# Designing a minibinder against Cmr5 from Aquimarina

A binder for a largely helical surface with both oily and charged side chains has to cover the nonpolar patches without stranding polar groups away from water. That was the problem posed by this site on the CRISPR type III-B/RAMP module-associated protein Cmr5 from Aquimarina, whose sequence here may represent one domain. All structures and effects on binding were computed, and none was measured.

Target sequence: MSTTFSLMVKQIISEGGTDAIPNPARSGYLCKPRDFLSELIRLVSMMQVMKIGVGSEIADIKNKLEIANQSPVIKQSDDRLYNLMEAAIHRITNICLEEGERSQANNEKQLSETYAWAIAGCKLFLEYIASIE

Starting minibinder, 87 residues: MSLKEKFNKLFDRLIELKEELNNSDDEEEDEEILEEAEEIMEELEEIIEVIIKHGHHGYHFMYFWFKMAKAILKSFKEQIKERKKKK

Computed backbone of the complex, before any changes:
Amino acid sequence: MSTTFSLMVKQIISEGGTDAIPNPARSGYLCKPRDFLSELIRLVSMMQVMKIGVGSEIADIKNKLEIANQSPVIKQSDDRLYNLMEAAIHRITNICLEEGERSQANNEKQLSETYAWAIAGCKLFLEYIASIE
Amino acid sequence: MSLKEKFNKLFDRLIELKEELNNSDDEEEDEEILEEAEEIMEELEEIIEVIIKHGHHGYHFMYFWFKMAKAILKSFKEQIKERKKKK
């Protein structure tokens, strides 16, 4: 069960390096962290409506991201925004790892696939943001 | 409206539909929500095919989000199926 989820995550991450799935680290249109903030908020909003993780923890992550999105000072500071987004991404990854293993063990395949893609997405976001600095 | 903007609007609508489904207790409403979600998925698929065919820059996040949309649609179907079992 846990082996099956781990293999799914590895396969999805490996596909990120194939010609069929775009690799953002190779894109000539990499943007600043602020260009991905709305994408990360969208991921967290999806997790919230899908009841992924502990509701108060997801709401906390979303609130911090939305405060940053509404603050010109934070949004224009690449270092501050990167650190805030990196922390959120790590929290999201940990939630998805725990819930992905649980959902796979409970034969909730669609939910476990969603977790695996979220983890893969988080890794892509980190690669994108890190390549800017 | 660009294809990226249209894709994002459709995806955001999909998230709204999931929230509506979470708050729904009416089978007819549930099926109406699923029907709209499936129509959205068809539009997203059409957009992705155009983006890939023409080699548009920046499609890598849209492809990722397309895969997420597919997973979300499966979640709609599973949620509705489980509600029917409880009735």

The binder faced the target mainly with helices 1 and 3. Each trial made one or more substitutions in the running best, initially the starting design, and was compared with it.

## 1. I15V/K18R/H60V/F61M

The predicted effect of I15V/K18R/H60V/F61M on binding was unfavorable. In the starting binder, Ile15 and Lys18 lay against target Val49, His60 hydrogen-bonded to target Tyr128, and Phe61 sat among target Phe36, Phe125 and Tyr128. The variant could not be placed reliably. Removing an aromatic ring from that cluster may have been costly, but no single substitution could be blamed. The starting design was kept.

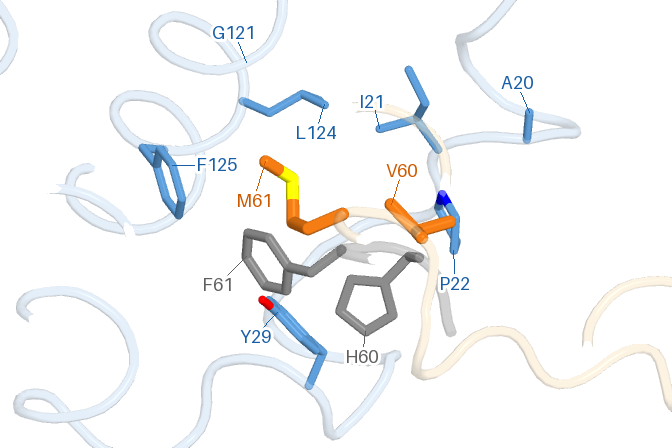
H60V and F61M near target Pro22, Tyr29, Leu124 and Phe125, with old side chains in gray, new ones in orange and target residues in blue. In every panel, a dashed line is a polar contact in that particular model; only those that persist from model to model count as bonds in the text.

## 2. H57E

With H57E, the modelled association with the target seemed to hold. Binder His57, in a loop, had rested against target Tyr29. Glutamate kept that contact and added a hydrogen bond to it, while binder Met68 reached target Thr114. An exposed hydrogen bond often gains little because water offers the same, which could explain the tie. The substitution was not kept.

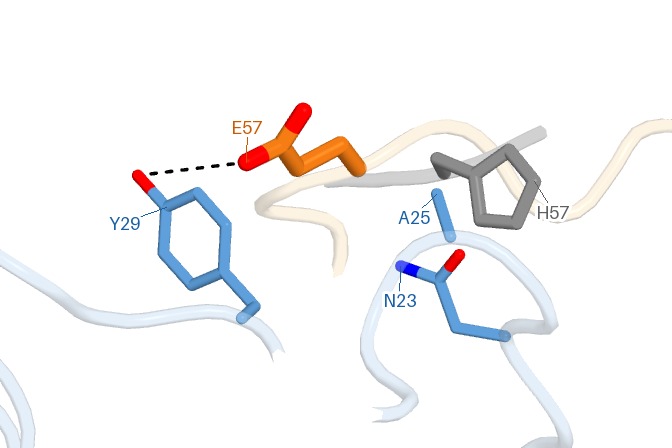
H57E with target Asn23, Ala25 and Tyr29.

## 3. W65F

Applied to the running best, W65F was predicted to favor binding. Binder Trp65, on helix 3, had hydrogen-bonded to target Glu39 and leaned on Arg42 and Leu43. Phenylalanine gave up the bond but kept these neighbors and also reached target Phe125.

Binder Phe11, Ile15 and Met68 gained contacts with target Met46, Ser45 and Leu43, respectively, although Met68 left target Trp117 and binder His57 left target Tyr29. The smaller ring probably let the helices settle more snugly. W65F was carried forward.

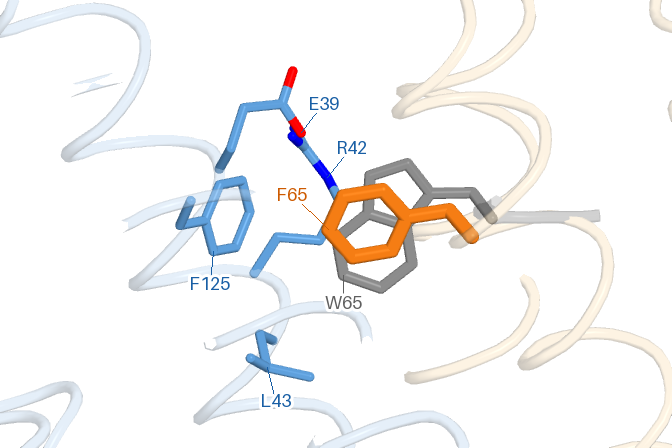
W65F with target Glu39, Arg42, Leu43 and Phe125.

## 4. E19D/Y59L/A71I/I72K

The E19D/Y59L/A71I/I72K form of the binder was expected to grip the target far less tightly. Binder Glu19 and Ala71 had only grazed the target, whereas Tyr59 met target Tyr29 and Ile72 covered target Met46 and Met50. No dependable complex emerged. Putting a charged lysine against the methionines was a plausible cause, though it was not tested alone. The variant was dropped.

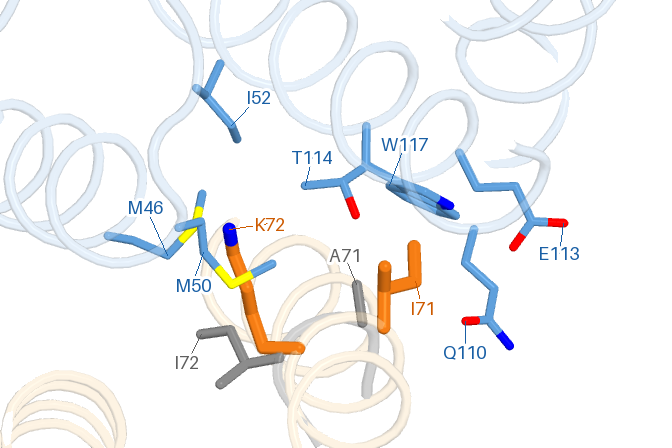
A71I and I72K laid onto the earlier pose, near target Met46, Met50, Thr114 and Trp117.

## 5. K18E

Grafting K18E onto the running best greatly loosened its predicted grip. Binder Lys18, on helix 1, had lain against target Val49, and the variant had no trustworthy pose. Lysine's long hydrocarbon stem can cover a nonpolar residue while its charge stays in water. The shorter glutamate may have brought a carboxylate too near that patch, or made an already acidic binder less compatible with the target. Lys18 stayed.

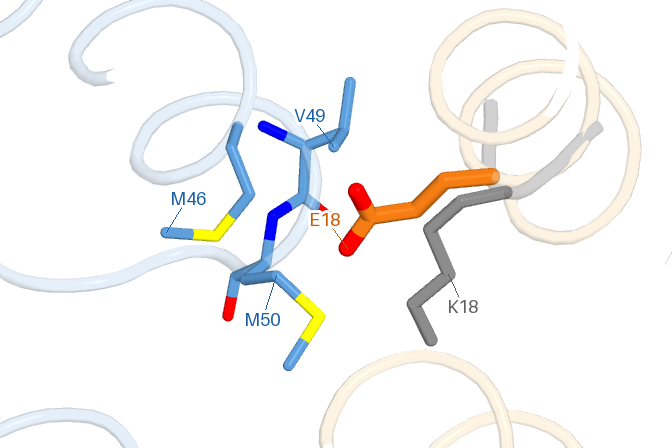
K18E laid onto the earlier pose, beside target Met46, Val49 and Met50.

## 6. D12R/I15V/K74Q/E78K

Variant D12R/I15V/K74Q/E78K showed a large loss of predicted affinity. Binder Asp12 and Lys74 had formed salt bridges with target Arg42 and Glu113, respectively. Binder Ile15 had covered target Ser45, Met46 and Val49, and binder Glu78 had skimmed target Gln110. The variant's placement was uncertain, but its chemistry suggested a reason: the bridging charges were gone, and an arginine would now face an arginine. It was discarded.

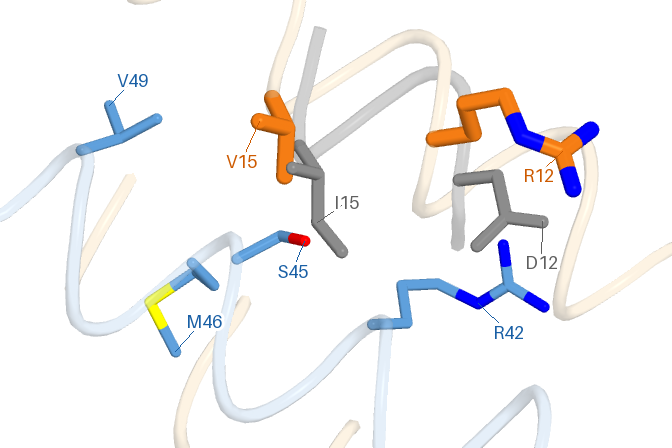
I15V and D12R with target Arg42, Ser45, Met46 and Val49.

## 7. I15V/N22Q/I72F/K74I

The computed effect of I15V/N22Q/I72F/K74I on binding was strongly unfavorable. Binder Val15 no longer reached target Ser45, and binder Gln22 lost the hydrogen bond that asparagine had made to the backbone of target Val49. Binder Phe72 kept target Met50 but not Met46. Binder Ile74 touched target Gln110 and Leu111 but could not bridge to Glu113.

The pose shifted, pulling binder Ser75 off target Met50 and binder Phe61 off target Leu124. Several losses probably added up, and the running best stood.

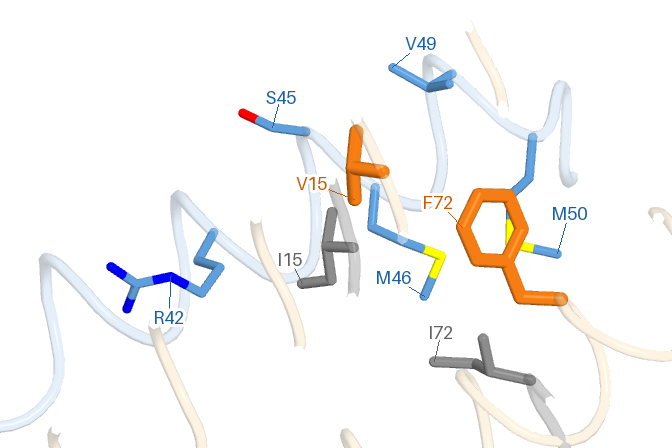
I15V and I72F with target Ser45, Met46, Val49 and Met50.

## 8. E19A/F64N/A71L/I72V

With E19A/F64N/A71L/I72V, the modelled association seemed to improve. Binder Phe64 had lain over target Trp117 and Gly121, and asparagine instead hydrogen-bonded to the Trp117 backbone. Binder Leu71 reached farther than alanine, meeting target Glu113 and Thr114, while its backbone hydrogen-bonded to target Gln110. Binder Val72 still covered target Met46 and Met50, and binder position 19 remained marginal.

Elsewhere, binder Tyr63 gained a hydrogen bond and Lys67 a salt bridge to target Glu15, and binder Met68 returned to target Trp117. Removing the bulky ring may have let helix 3 sit closer, but the credit could not be divided. All four substitutions were carried forward.

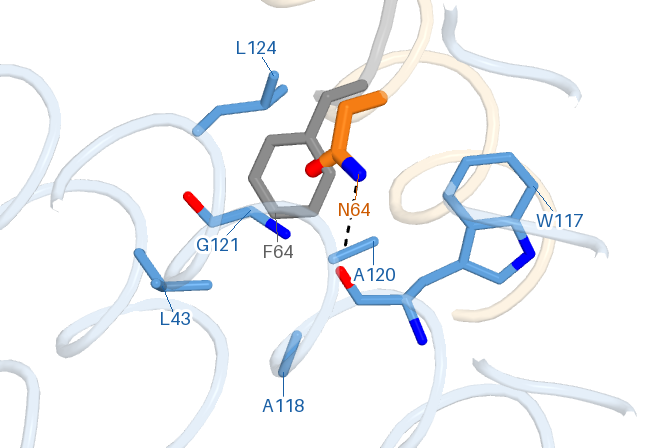
F64N with target Trp117, Ala120, Gly121 and Leu124.

## 9. H60F

Applied to the running best, H60F was predicted to disfavor binding. Binder His60 had nestled against target Gly17 and Leu124, whereas phenylalanine found no lasting partner. The pose moved, breaking the hydrogen bonds from binder Asn8 to target Glu39 and from binder Tyr63 to target Glu15, and separating binder Phe61 from target Leu124. A compact polar ring probably suited the exposed backbone around target Gly17 better. His60 was retained.

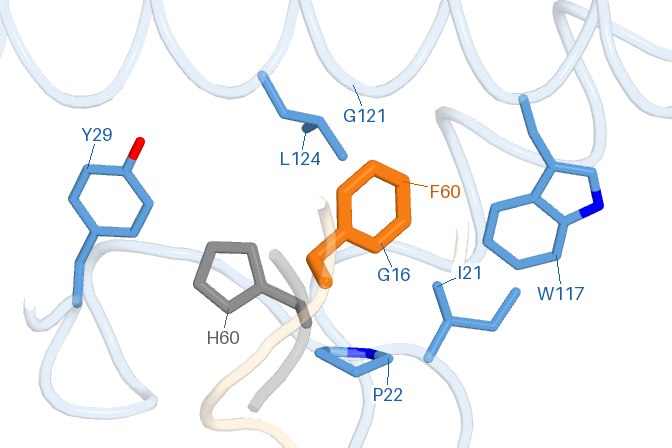
H60F with target Gly16, Ile21, Pro22, Gly121 and Leu124.

## 10. K4V/A19R/G58P/H60M

The K4V/A19R/G58P/H60M binder was expected to grip less tightly. Binder Val4 lost lysine's salt bridge to target Glu39. Binder Arg19 hydrogen-bonded to target Gln48 but approached the like charge of target Lys62. Binder Pro58 lost glycine's faint contact with target Ile21, and binder Met60 met target Gly121 instead of Gly17 and Leu124.

In the shifted pose, binder Phe61 left target Leu124 and Phe125. This echoed the disturbance from H60F, although the other substitutions could have contributed. None was kept.

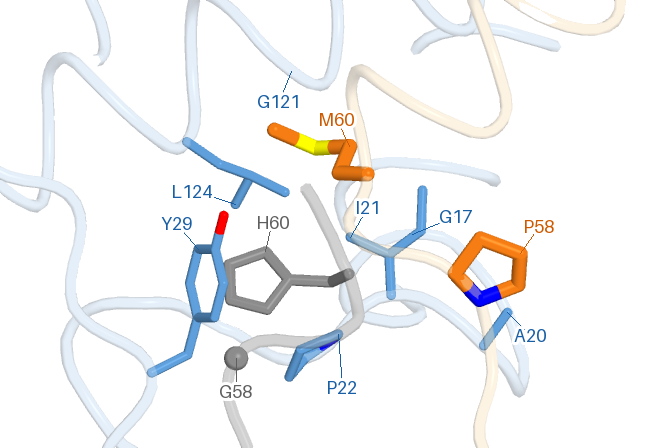
H60M and G58P with target Gly17, Ile21, Gly121 and Leu124.

## 11. I15F/A19E/Y63F/E78K

Grafting I15F/A19E/Y63F/E78K onto the running best sharply loosened its predicted grip. No credible pose was obtained. A phenylalanine at binder position 15 may have crowded target Ser45, Met46 and Val49, and Y63F removed the hydroxyl that had bonded to target Glu15. Binder positions 19 and 78 had been peripheral, though their new charges could also have mattered. The variant was set aside.

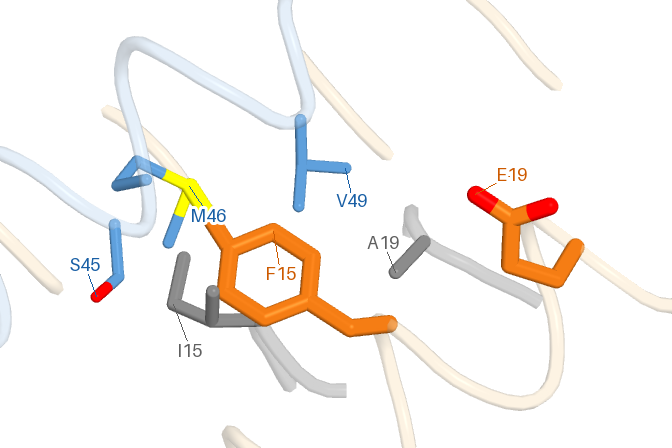
I15F and A19E with target Ser45, Met46 and Val49.

## 12. D12Q

Variant D12Q showed a loss of predicted affinity. Binder Asp12, on helix 1, had formed a salt bridge with target Arg42, which the neutral glutamine merely brushed. This single substitution suggested that the negative charge mattered, consistent with the trial containing D12R. Asp12 stayed.

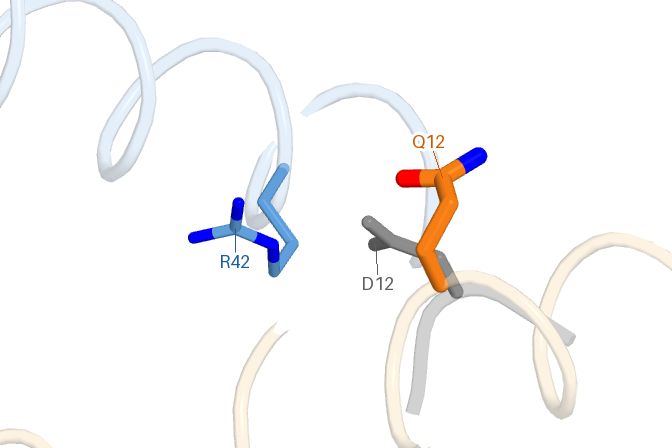
D12Q with target Arg42.

## 13. I15V/F65M/K67E/V72P

The predicted effect of I15V/F65M/K67E/V72P on binding was very unfavorable. Binder Val15 and Pro72 kept their predecessors' partners, but Met65 lost target Glu39 and Glu67 lost the salt bridge to target Glu15. The pose shifted, and the hydrogen bonds of binder Tyr63 and Asn64 disappeared despite some new contacts along helix 1. Charge reversal near target Glu15 and a proline within binder helix 3 were both likely liabilities. The running best was unchanged.

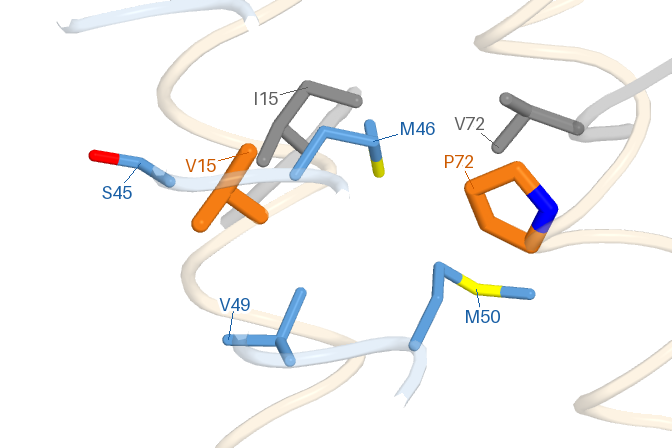
I15V and V72P with target Ser45, Met46, Val49 and Met50.

## 14. E78M

With E78M, the computed association seemed to hold steady. Binder Glu78, late in helix 3, had made only glancing contact with target Gln110, and methionine rested against it more fully. Covering a polar residue at the rim probably offered little hydrophobic reward. The substitution was not adopted.

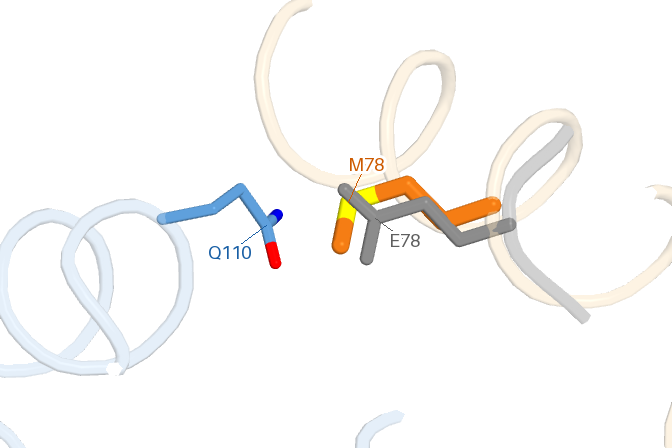
E78M with target Gln110.

## 15. K4S/H57F/Y59V/E78K

Applied to the running best, K4S/H57F/Y59V/E78K was predicted to strongly disfavor binding. The binder took a different pose. Its Ser4 lacked lysine's salt bridge to target Glu39 and only grazed target Arg26. Binder Phe57 lost histidine's contact with target Ile21, and binder Val59 and Lys78 had no consistent partners. The lost bridge may have contributed, but these contacts did not fully explain so large a change. The variant was dropped.

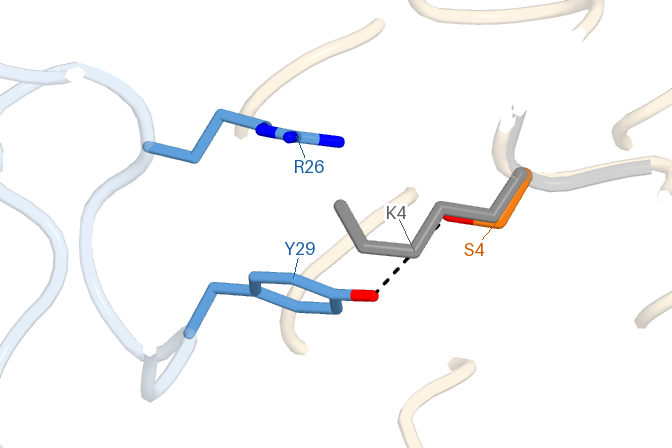
K4S with target Arg26 and Tyr29, the old binder laid onto the new pose.

## 16. N8R/E20R/L44M/F76M

The N8R/E20R/L44M/F76M form was expected to grip the target more tightly. Binder Arg8 replaced asparagine's hydrogen bond to target Glu39 with a salt bridge, though it also lay near the like charge of target Arg42. Binder positions 20, 44 and 76 had no stable target contact before or after, and binder Leu71 lost its backbone bond to target Gln110. The new bridge was the most direct explanation, but effects on overall charge or the binder's own fold could not be excluded. All four substitutions were kept.

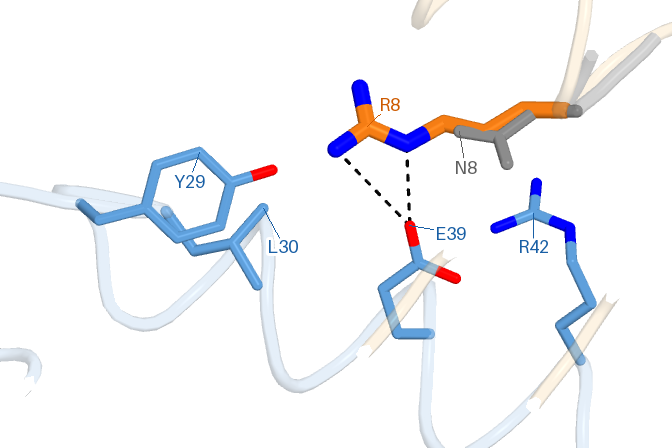
N8R with target Tyr29, Leu30, Glu39 and Arg42.

## What the predictions favored

The best design overall came from trial 16 and combined N8R/E19A/E20R/L44M/F64N/W65F/A71L/I72V/F76M. Its predicted binding was far better than that of the starting design, and its interface was modelled with confidence.

Final sequence: MSLKEKFRKLFDRLIELKARLNNSDDEEEDEEILEEAEEIMEEMEEIIEVIIKHGHHGYHFMYNFFKMAKLVLKSMKEQIKERKKKK

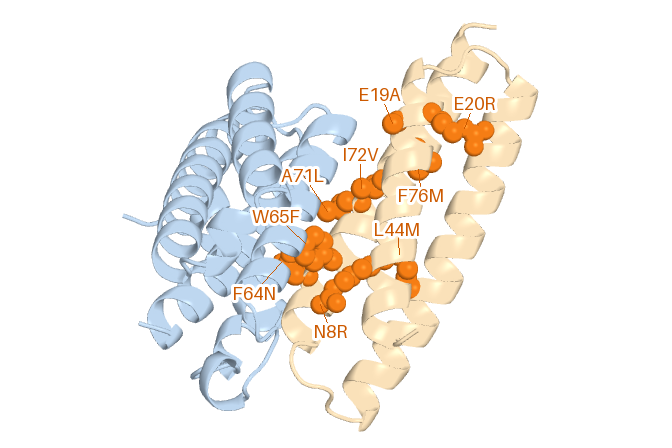
The final complex, with the target in pale blue, the binder in pale orange and side chains that differ from the start as orange spheres.

The predictions favored a closely fitted nonpolar center. Binder Phe11, Ile15, Met68, Val72 and the stem of Lys18 covered the target patch around Met46, Val49 and Met50. Binder Phe61 met target Phe36, Leu124 and Phe125, and Leu71 lay against target Thr114. Beside target Leu43, binder position 65 did better with phenylalanine than with tryptophan.

Around that center, the favored designs supplied matched polar partners. Binder Asp12 paired with target Arg42, binder Arg8 with target Glu39, and binder Tyr63 and Lys67 with target Glu15. Binder Asn22, His60 and Asn64 hydrogen-bonded to the target backbone at Val49, Gly16/Gly17 and Trp117, respectively.

The clearest things to avoid, each tested alone, were glutamine at binder position 12, glutamate at 18 and phenylalanine at 60. Combined substitutions also cautioned, less firmly, against reversing salt-bridge charges, resizing binder Ile15, or placing lysine, phenylalanine or proline at binder position 72. Extra rim contacts from binder Glu57 or Met78 brought no predicted advantage.